# Fitting an antibody Fv to an anticodon-binding domain-containing protein

The chemical problem at this site was that charged and nonpolar groups lay side by side. The target, an anticodon-binding domain-containing protein, presented aspartates, arginines and a lysine among aromatic and aliphatic side chains. Covering such a surface means burying hydrocarbon without stranding charges away from water or a partner.

Target sequence: MAAFLLAAYEEDEIGGEARTVLRLHPRLAPYKVAILPLSKKDSLIPIARDIFDRLGERYMVEYDDTQSIGKRYRRQDEIGTPLCITVDFDSLDDNAVTIRDRDSTQQVRVPLSDLENEVRARLGF

Starting Fv: VH: EVQLVQSGAEVKKPGASVKVSCKASGYKFKYAAMHWVRQAPGQGLEWIGGIFPGDGETKYRRKFQGRVTMTADTSTSTVYMELSSLRSEDTAVYYCTRLRETLVSSEFDYWGQGTLVTVSS VL: DVQVTQSPSSLSASVGDRVTITCRSSQSASSYVFPNRLSWYLHKPGKAPQLLIYGASNRKSGVPDRFSGSGSGTDFTLTISSLQPEDFATYYCLQTLEEPFTFGQGTKVEIK

A model of the two together, with the target as the first chain:
């Protein structure tokens, strides 16, 4: 186990900041998805909780609305979470959320109606 | 179309209070924060603070804490900013502005027309 | 508090000139996952400020493409590729990563 963690540990850069990332295969990651509402606003919580409950039926999912969103993303990268989902105030109008991939750091807007299929496709299971 | 319409100009004496209103239309009032920015004569723009109408949460720049109160009336889609203990240096044009906040951006995308508040003896 | 400094404080230019305004933040205007939380505004006397650029480089809908933004971290630039008569105004940058939100002191663009 220690050798896999050492082999997965990497340092790179995101947004001009140093990043420590644990590049675990999704099947090995303790959490597959983290649900990160942009802030603790009552308007965002119902959407974020619904996603957490739905994805939690199939995957180990973390919910985190503490501290700044940047610190939350940093923590998820450090523990090897492959996907982060962010609910923001645009979600109230377009019924969509942002998925960010740990490895590529790419962020994509995904309709809530497609989210479970998109997560399954990205995780591979 | 998003519109922010502010109340008219005010003339006040030092020590008085002023309450400026900002009526919003064209978007979901409860789900976007409203902020206030002022410009004193010959000066730049200065952030005062903001309110989230959906829950009434406020954030004030430290120099205004204790003197500023922001409130929102969701039934009329109107935000109010009250500034107390006025001084001559509070003479400024006061703007309300909507904060658009997403994962990737945070900016003031729509602005009211401004309200001149003059504080003179 | 984050200090935001614009350069120059004023400039004189002619219609058709290329204009470059810089904005320096005392701390990074980006976070771990966010693009730069820096925006640019145009302000004319007697009118409300107008958003031009958000996220350092994205034009607001309806803003002419002669306006462009660039930079990251602490150093940002607004460029007007060919100055038009309606562009004579004061320009402000704003950082919104950390409260208090802080504007630059402004750059007045005047007709030569």
């Amino acid at each position: 186990m220690a050798a896999f963690l050492l082999a997965a540990y990497e340092e790179d850069e995101i947004g001009g900041e140093a990043r420590t990332v644990l590049r675990l295969h999704p099947r090995l990651a303790p959490y597959k998805v983290a649900i990160l509402p942009l802030s603790k606003k009552d308007s965002l919580i119902p959407i974020a909780r619904d996603i957490f409950d739905r994805l939690g039926e199939r995957y180990m999912v973390e919910y985190d609305d503490t501290q700044s969103i940047g610190k939350r993303y940093r923590r998820q990268d450090e523990i090897g979470t492959p996907l982060c989902i962010t609910v923001d105030f645009d979600s109230l109008d377009d019924n969509a959320v942002t998925i960010r991939d740990r490895d590529s750091t790419q962020q994509v807007r995904v309709p809530l109606s497609d989210l479970e299929n998109e997560v399954r496709a990205r995780l591979g299971f | 179309e998003v519109q922010l319409v502010q109340s008219g100009a005010e003339v006040k004496k030092p020590g008085a209070s002023v309450k400026v209103s900002c009526k919003a239309s064209g978007y979901k009032f409860k789900y976007a924060a409203m902020h206030w920015v002022r410009q004193a004569p010959g000066q730049g723009l200065e952030w005062i603070g903001g309110i989230f109408p959906g829950d009434g949460e406020t954030k004030y720049r430290r120099k205004f804490q204790g003197r500023v109160t922001m409130t929102a009336d969701t039934s009329t889609s109107t935000v109010y900013m009250e500034l107390s203990s006025l001084r001559s240096e509070d003479t400024a044009v006061y703007y309300c502005t909507r904060l658009r906040e997403t994962l990737v951006s945070s900016e003031f995308d729509y602005w009211g027309q401004g309200t001149l508040v003059t504080v003179s003896s | 508090d984050v200090q935001v400094t614009q350069s120059p404080s004023s400039l004189s230019a002619s219609v058709g000139d290329r204009v470059t305004i810089t904005c320096r933040s005392s701390q990074s205007a980006s976070s771990y996952v966010f693009p730069n939380r820096l925006s640019w505004y145009l302000h004319k006397p007697g009118k409300a400020p107008q958003l031009l650029i958000y996220g350092a480089s994205n034009r607001k809908s309806g803003v002419p493409d002669r306006f462009s933004g660039s930079g990251s971290g602490t150093d940002f630039t607004l460029t007007i590729s060919s100055l038009q008569p309606e562009d004579f105004a004061t320009y402000y940058c704003l950082q919104t990563l950390e409260e208090p939100f802080t504007f630059g002191q402004g750059t007045k663009v005047e007709i030569k």

All structures and binding outcomes here came from computed models of the complex, not from measurements. H: and L: mark the binder's heavy and light chains, unprefixed residues belong to the target, and numbering is sequential along each chain.

At the start, CDR-H1 lay near Leu92, CDR-H2 met Lys41 and Phe89, CDR-H3 reached across Asp90 to the strand residues Thr86 and Thr98, and CDR-L1 rested against the helix carrying Tyr73. Each mutant was made from the current lead, the best design up to that point, and compared with it.

## L:Val33Pro

In the L:Val33Pro mutant, predicted recognition of the target was poorer than in the starting design, which remained the lead. This CDR-L1 valine had rested against Gly70 and Tyr73, whereas the mutant could not be placed reliably. Proline removes a backbone NH and restricts the chain, so it may have distorted the loop.

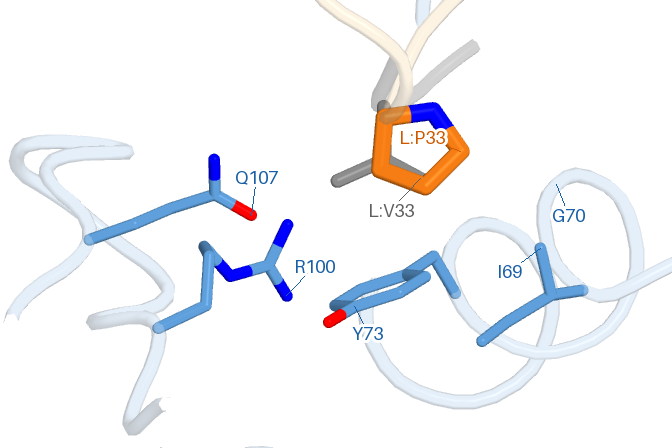
L:Val33Pro, with the old side chain gray, the new one orange and target residues, including Ile69, Gly70 and Tyr73, blue. Only one of the repeated predictions is pictured each time, with dashes for its possible hydrogen bonds; the text follows the consensus of the predictions, so the two can differ.

## H:Asp55Trp

H:Asp55Trp was predicted to make the Fv a looser binder and was dropped. The CDR-H2 aspartate had formed a salt bridge with Lys41. No dependable binding geometry emerged for the mutant, but a bulky neutral indole presumably made a poor substitute for a carboxylate opposite a positive charge.

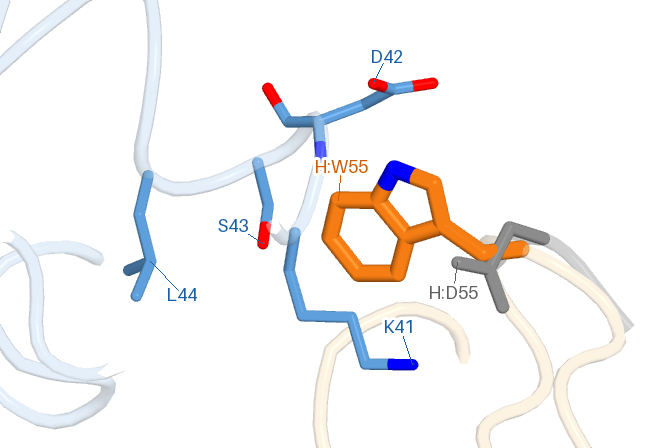
H:Asp55Trp overlaid on the earlier design's pose, near Lys41, Asp42 and Ser43.

## H:Glu101Phe

The computed effect of H:Glu101Phe on binding was positive, and this mutant became the current lead. Both the old and new CDR-H3 side chains leaned on Leu38. With the partner unchanged, the gain probably came from chemistry: a phenyl ring can cover a leucine without the cost of pulling water off a carboxylate.

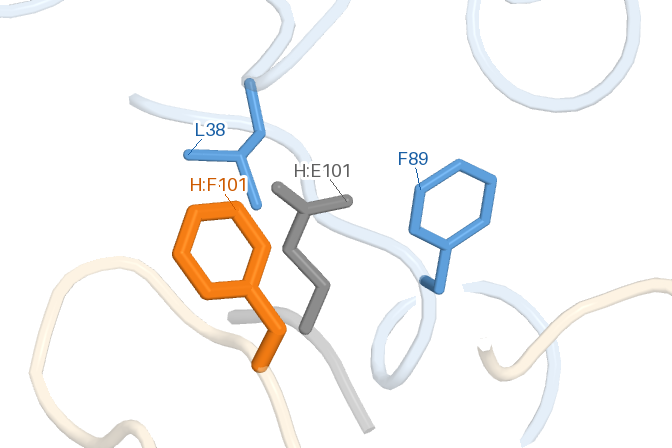
H:Glu101Phe beside Leu38 and Phe89.

## H:Val104Leu

With H:Val104Leu, modelled recognition improved over the current lead, and the mutation was carried forward. Valine at this CDR-H3 position had contacted Gln107, and the longer leucine also reached Thr98. Backbone hydrogen bonds appeared from H:Leu103 to Asp88 and from L:Tyr32 to Glu17, suggesting that the extra reach helped both loops settle.

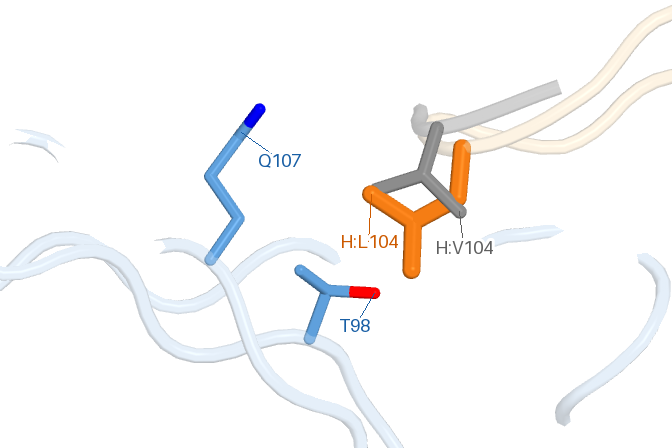
H:Val104Leu beside Thr98 and Gln107.

## L:Ser31Thr

L:Ser31Thr was predicted to give a far looser binder and was discarded. The CDR-L1 serine had only grazed Ile14, Gly15 and Glu17, and the mutant's placement was uncertain. Those faint contacts did not explain so large a loss, although threonine's branching may have disturbed the loop.

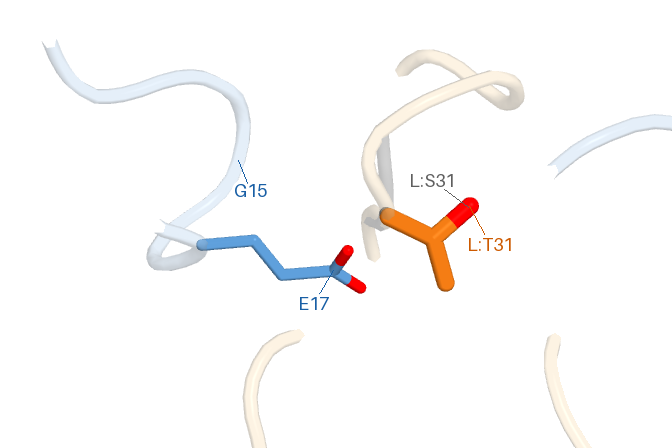
L:Ser31Thr near Gly15 and Glu17.

## H:Phe52Trp and L:Val33Lys

The modelled effect of H:Phe52Trp with L:Val33Lys was strongly negative, so neither was kept. H:Phe52 in CDR-H2 had lain against Lys41 and Phe89, and L:Val33 against Ile69, Gly70 and Tyr73. The pair yielded no trustworthy complex. A larger ring could have crowded the first patch, or a charge could have been buried in the second, but the two effects were not separated.

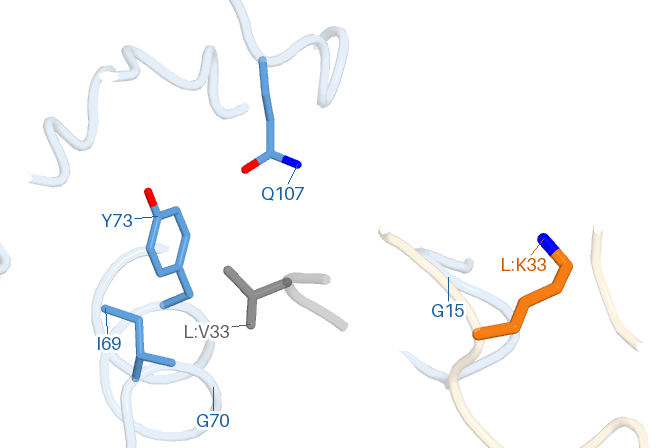
L:Val33Lys overlaid on the earlier design's pose, near Ile69, Gly70 and Tyr73.

## H:Leu103Ser

In the H:Leu103Ser mutant, predicted recognition was far poorer, and the current lead stood. This CDR-H3 leucine had covered Thr86 and Thr98 while making a backbone hydrogen bond to Asp88. The mutant found no convincing position on the target, probably because serine was too small and polar to fill that space.

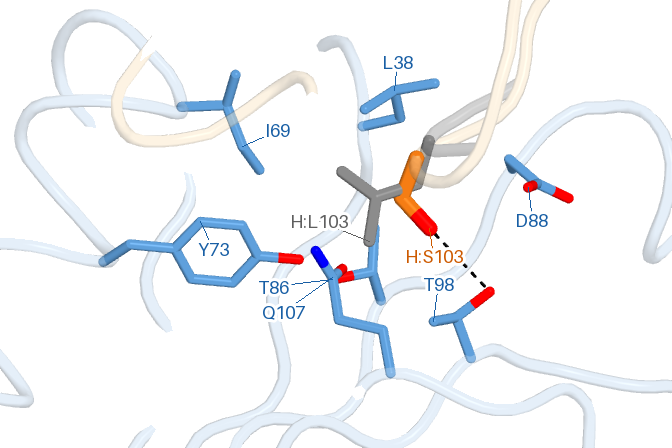
H:Leu103Ser among Tyr73, Thr86, Asp88 and Thr98.

## L:Ser30Thr and L:Tyr32Leu

Together, L:Ser30Thr and L:Tyr32Leu made a much looser binder in the prediction and were set aside. In CDR-L1, L:Ser30 had merely brushed Gly15. L:Tyr32 had nestled among Ile14, Glu17, Arg19, Tyr73 and Arg74 and hydrogen-bonded to Asp77. Losing its ring and hydroxyl seemed the likelier cause, though the mutations were not isolated and the new geometry was unreliable.

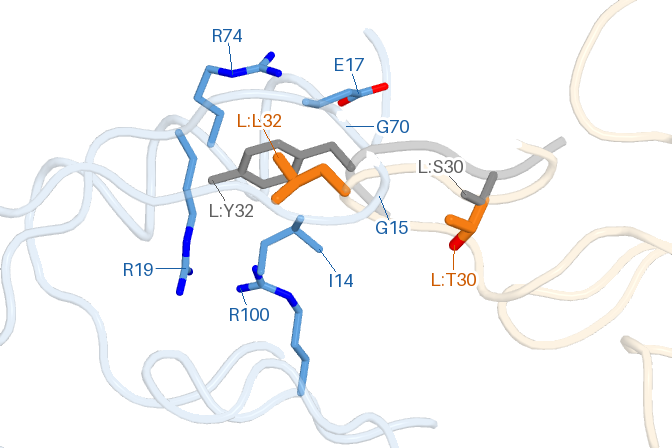
L:Tyr32Leu and L:Ser30Thr near Ile14, Gly15, Glu17, Arg19 and Arg74.

## H:Ala33Tyr

The predicted effect of H:Ala33Tyr on binding was strongly positive, making this mutant the current lead. The CDR-H1 alanine had made no consistent contact, whereas tyrosine reached Phe89. Covering that aromatic side chain with another ring apparently outweighed the packing lost between H:Asp55 and Lys41 and between H:Leu104 and Thr98.

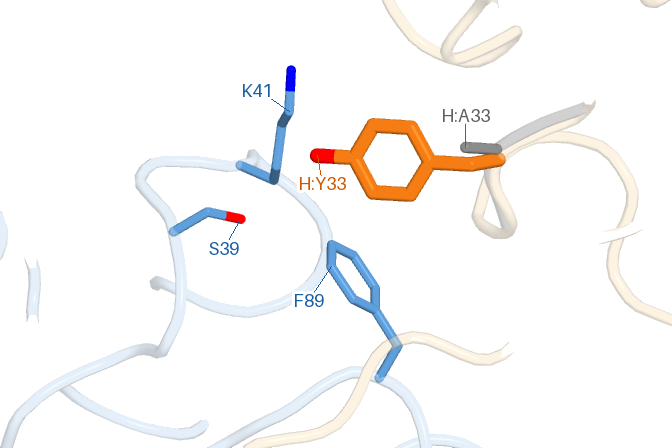
H:Ala33Tyr with Ser39, Lys41 and Phe89.

## H:Thr102Arg

With H:Thr102Arg, computed recognition was about equal to that of the current lead, so threonine stayed. Both CDR-H3 residues contacted Asp88 and Asp90. Arginine added a salt bridge to Asp90, but a backbone hydrogen bond between L:Val33 and Gln107 disappeared. That loss, or the cost of desolvating and ordering a long charged side chain, may have cancelled the gain.

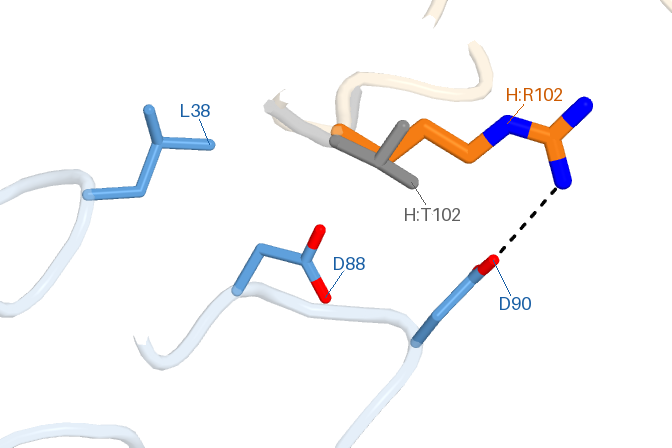
H:Thr102Arg beside Leu38, Asp88 and Asp90.

## H:Thr102Gly and L:Ser30Asn

H:Thr102Gly with L:Ser30Asn was predicted to make a tighter binder, and both entered the current lead. Glycine gave up most of threonine's contact with Asp88 and Asp90, while asparagine sat more fully against Gly15. Elsewhere, H:Ser105 gained a hydrogen bond to Asp90, H:Leu104 regained Thr98, and L:Tyr32 settled against Glu17. Glycine may have let CDR-H3 adjust, but neither mutation could be credited alone.

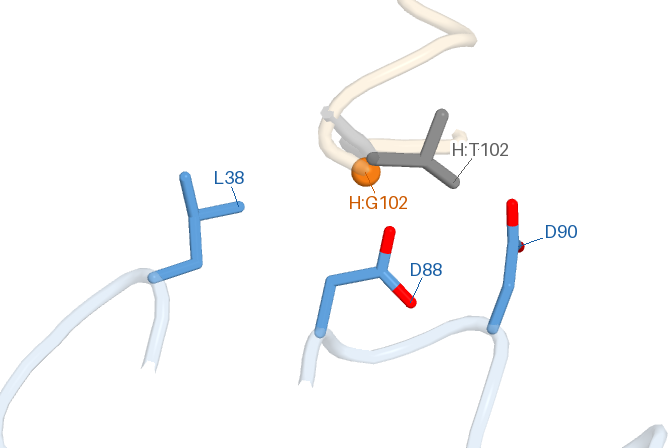
H:Thr102Gly beside Leu38, Asp88 and Asp90.

## H:Leu104Ile and L:Tyr32Pro

The computed effect of H:Leu104Ile with L:Tyr32Pro was strongly negative, and the lead was unchanged. Isoleucine retained Thr98 and Gln107 but lost Arg109. Of the tyrosine's broad network, proline kept only Ile14. Its neighbours also let go, L:Asn30 of Gly15 and L:Phe34 of Ile69, although H:Arg100 gained packing against Asp90. The pattern suggested a disrupted CDR-L1 without ruling out a cost from isoleucine.

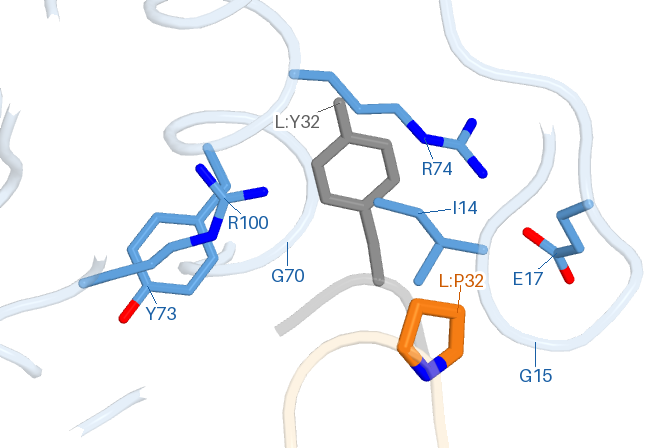
L:Tyr32Pro near Ile14, Glu17, Tyr73 and Arg74.

## L:Tyr32Trp

In the L:Tyr32Trp mutant, modelled recognition was far poorer than in the current lead, so tyrosine was retained. The indole touched Ile14, Gly70, Tyr73 and Arg74 but lost Arg19 and the hydrogen bonds to Glu17 and Asp77. H:Leu104 also slipped from Arg109, and L:Asn30 from Gly15. Aromatic bulk alone seemed insufficient where tyrosine's shape had placed a hydroxyl beside a carboxylate.

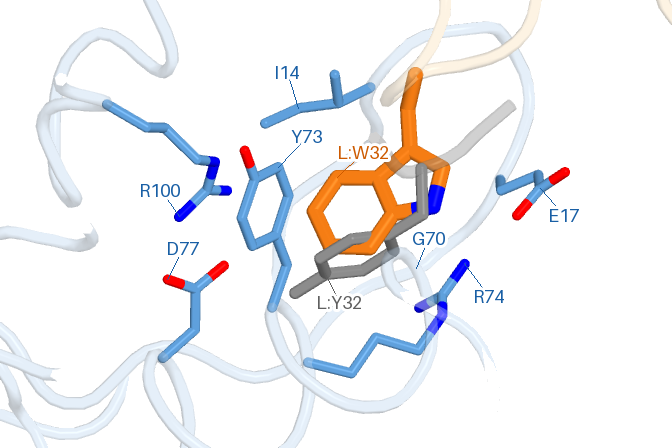
L:Tyr32Trp among Ile14, Glu17, Tyr73, Arg74 and Asp77.

## H:Tyr31Gln and H:Leu103Met

H:Tyr31Gln with H:Leu103Met left predicted binding neither appreciably tighter nor looser, and the pair was not adopted. Glutamine in CDR-H1 preserved the contacts with Ser43 and Leu92. Methionine kept leucine's partners and extended to Ile69 and Tyr73. Losses elsewhere may have offset this: H:Leu104 left Arg109, and the hydrogen bonds from H:Lys28 to the Leu92 backbone and from H:Ser105 to Asp90 vanished.

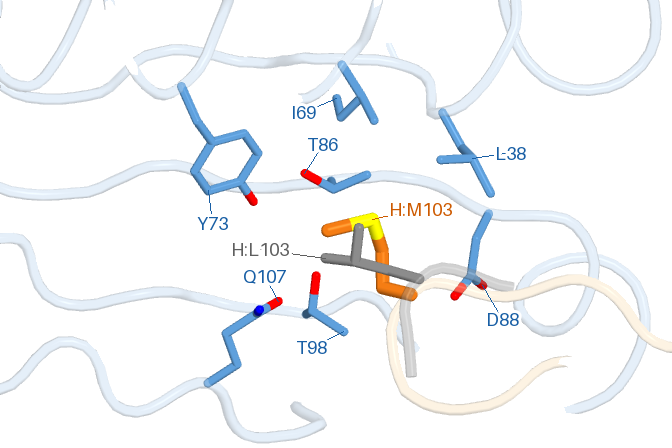
H:Leu103Met among Ile69, Tyr73, Thr86, Asp88 and Thr98.

## H:Arg100Ser and H:Leu104Ile

The predicted effect of H:Arg100Ser with H:Leu104Ile was negative, and both CDR-H3 mutations were dropped. Arginine had formed a salt bridge with Asp90, which serine scarcely reached. Isoleucine here kept Thr98, Gln107 and Arg109, so the missing charge pair was the more plausible cause, though it was not tested alone.

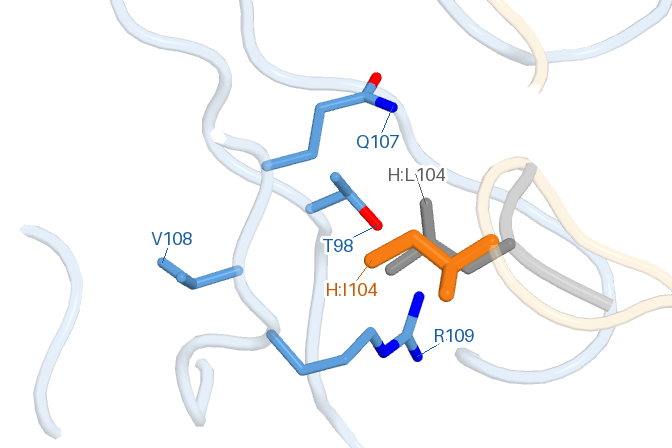
H:Leu104Ile beside Thr98, Gln107 and Arg109.

## The final design and what this target wants

The best design combined H:Ala33Tyr, H:Glu101Phe, H:Thr102Gly, H:Val104Leu and L:Ser30Asn. Its predicted binding was far better than that of the starting Fv, and its interface was modelled with confidence.

Final Fv: VH: EVQLVQSGAEVKKPGASVKVSCKASGYKFKYAYMHWVRQAPGQGLEWIGGIFPGDGETKYRRKFQGRVTMTADTSTSTVYMELSSLRSEDTAVYYCTRLRFGLLSSEFDYWGQGTLVTVSS VL: DVQVTQSPSSLSASVGDRVTITCRSSQSANSYVFPNRLSWYLHKPGKAPQLLIYGASNRKSGVPDRFSGSGSGTDFTLTISSLQPEDFATYYCLQTLEEPFTFGQGTKVEIK

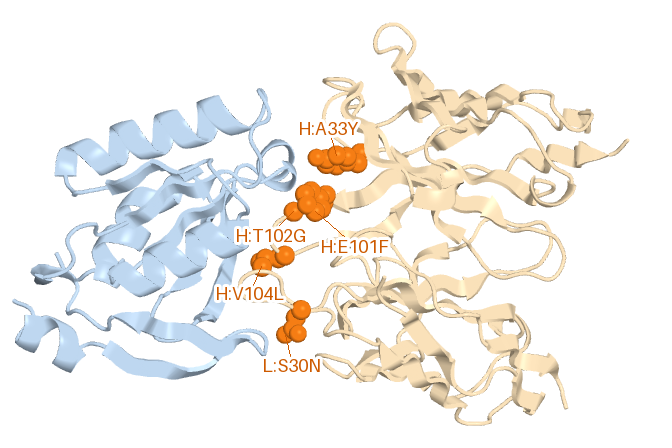
The whole final complex, with the target pale blue, the binder pale orange and side chains that differ from the start as orange spheres.

The predictions favored aromatic cover over Leu38 and Phe89, supplied by H:Tyr33 and H:Phe101 alongside H:Phe52. Over the strands, they favored substantial nonpolar side chains at H:103 and H:104, with leucine suiting both and methionine tolerated at H:103 in a paired mutant. In CDR-L1, they favored L:Tyr32, whose ring and hydroxyl matched the surface around Asp77, and compact L:Val33 against the helix.

The preferred models also kept H:Asp55 and H:Glu57 opposite Lys41, and H:Arg100 opposite Asp90. An extra salt bridge from H:102 brought no clear gain, while glycine there was favored together with L:Asn30. The predictions argued against replacing L:Tyr32, even with tryptophan, and against threonine at L:31, proline at L:33, a small polar residue at H:103, or trading the acid at H:55 for bulk.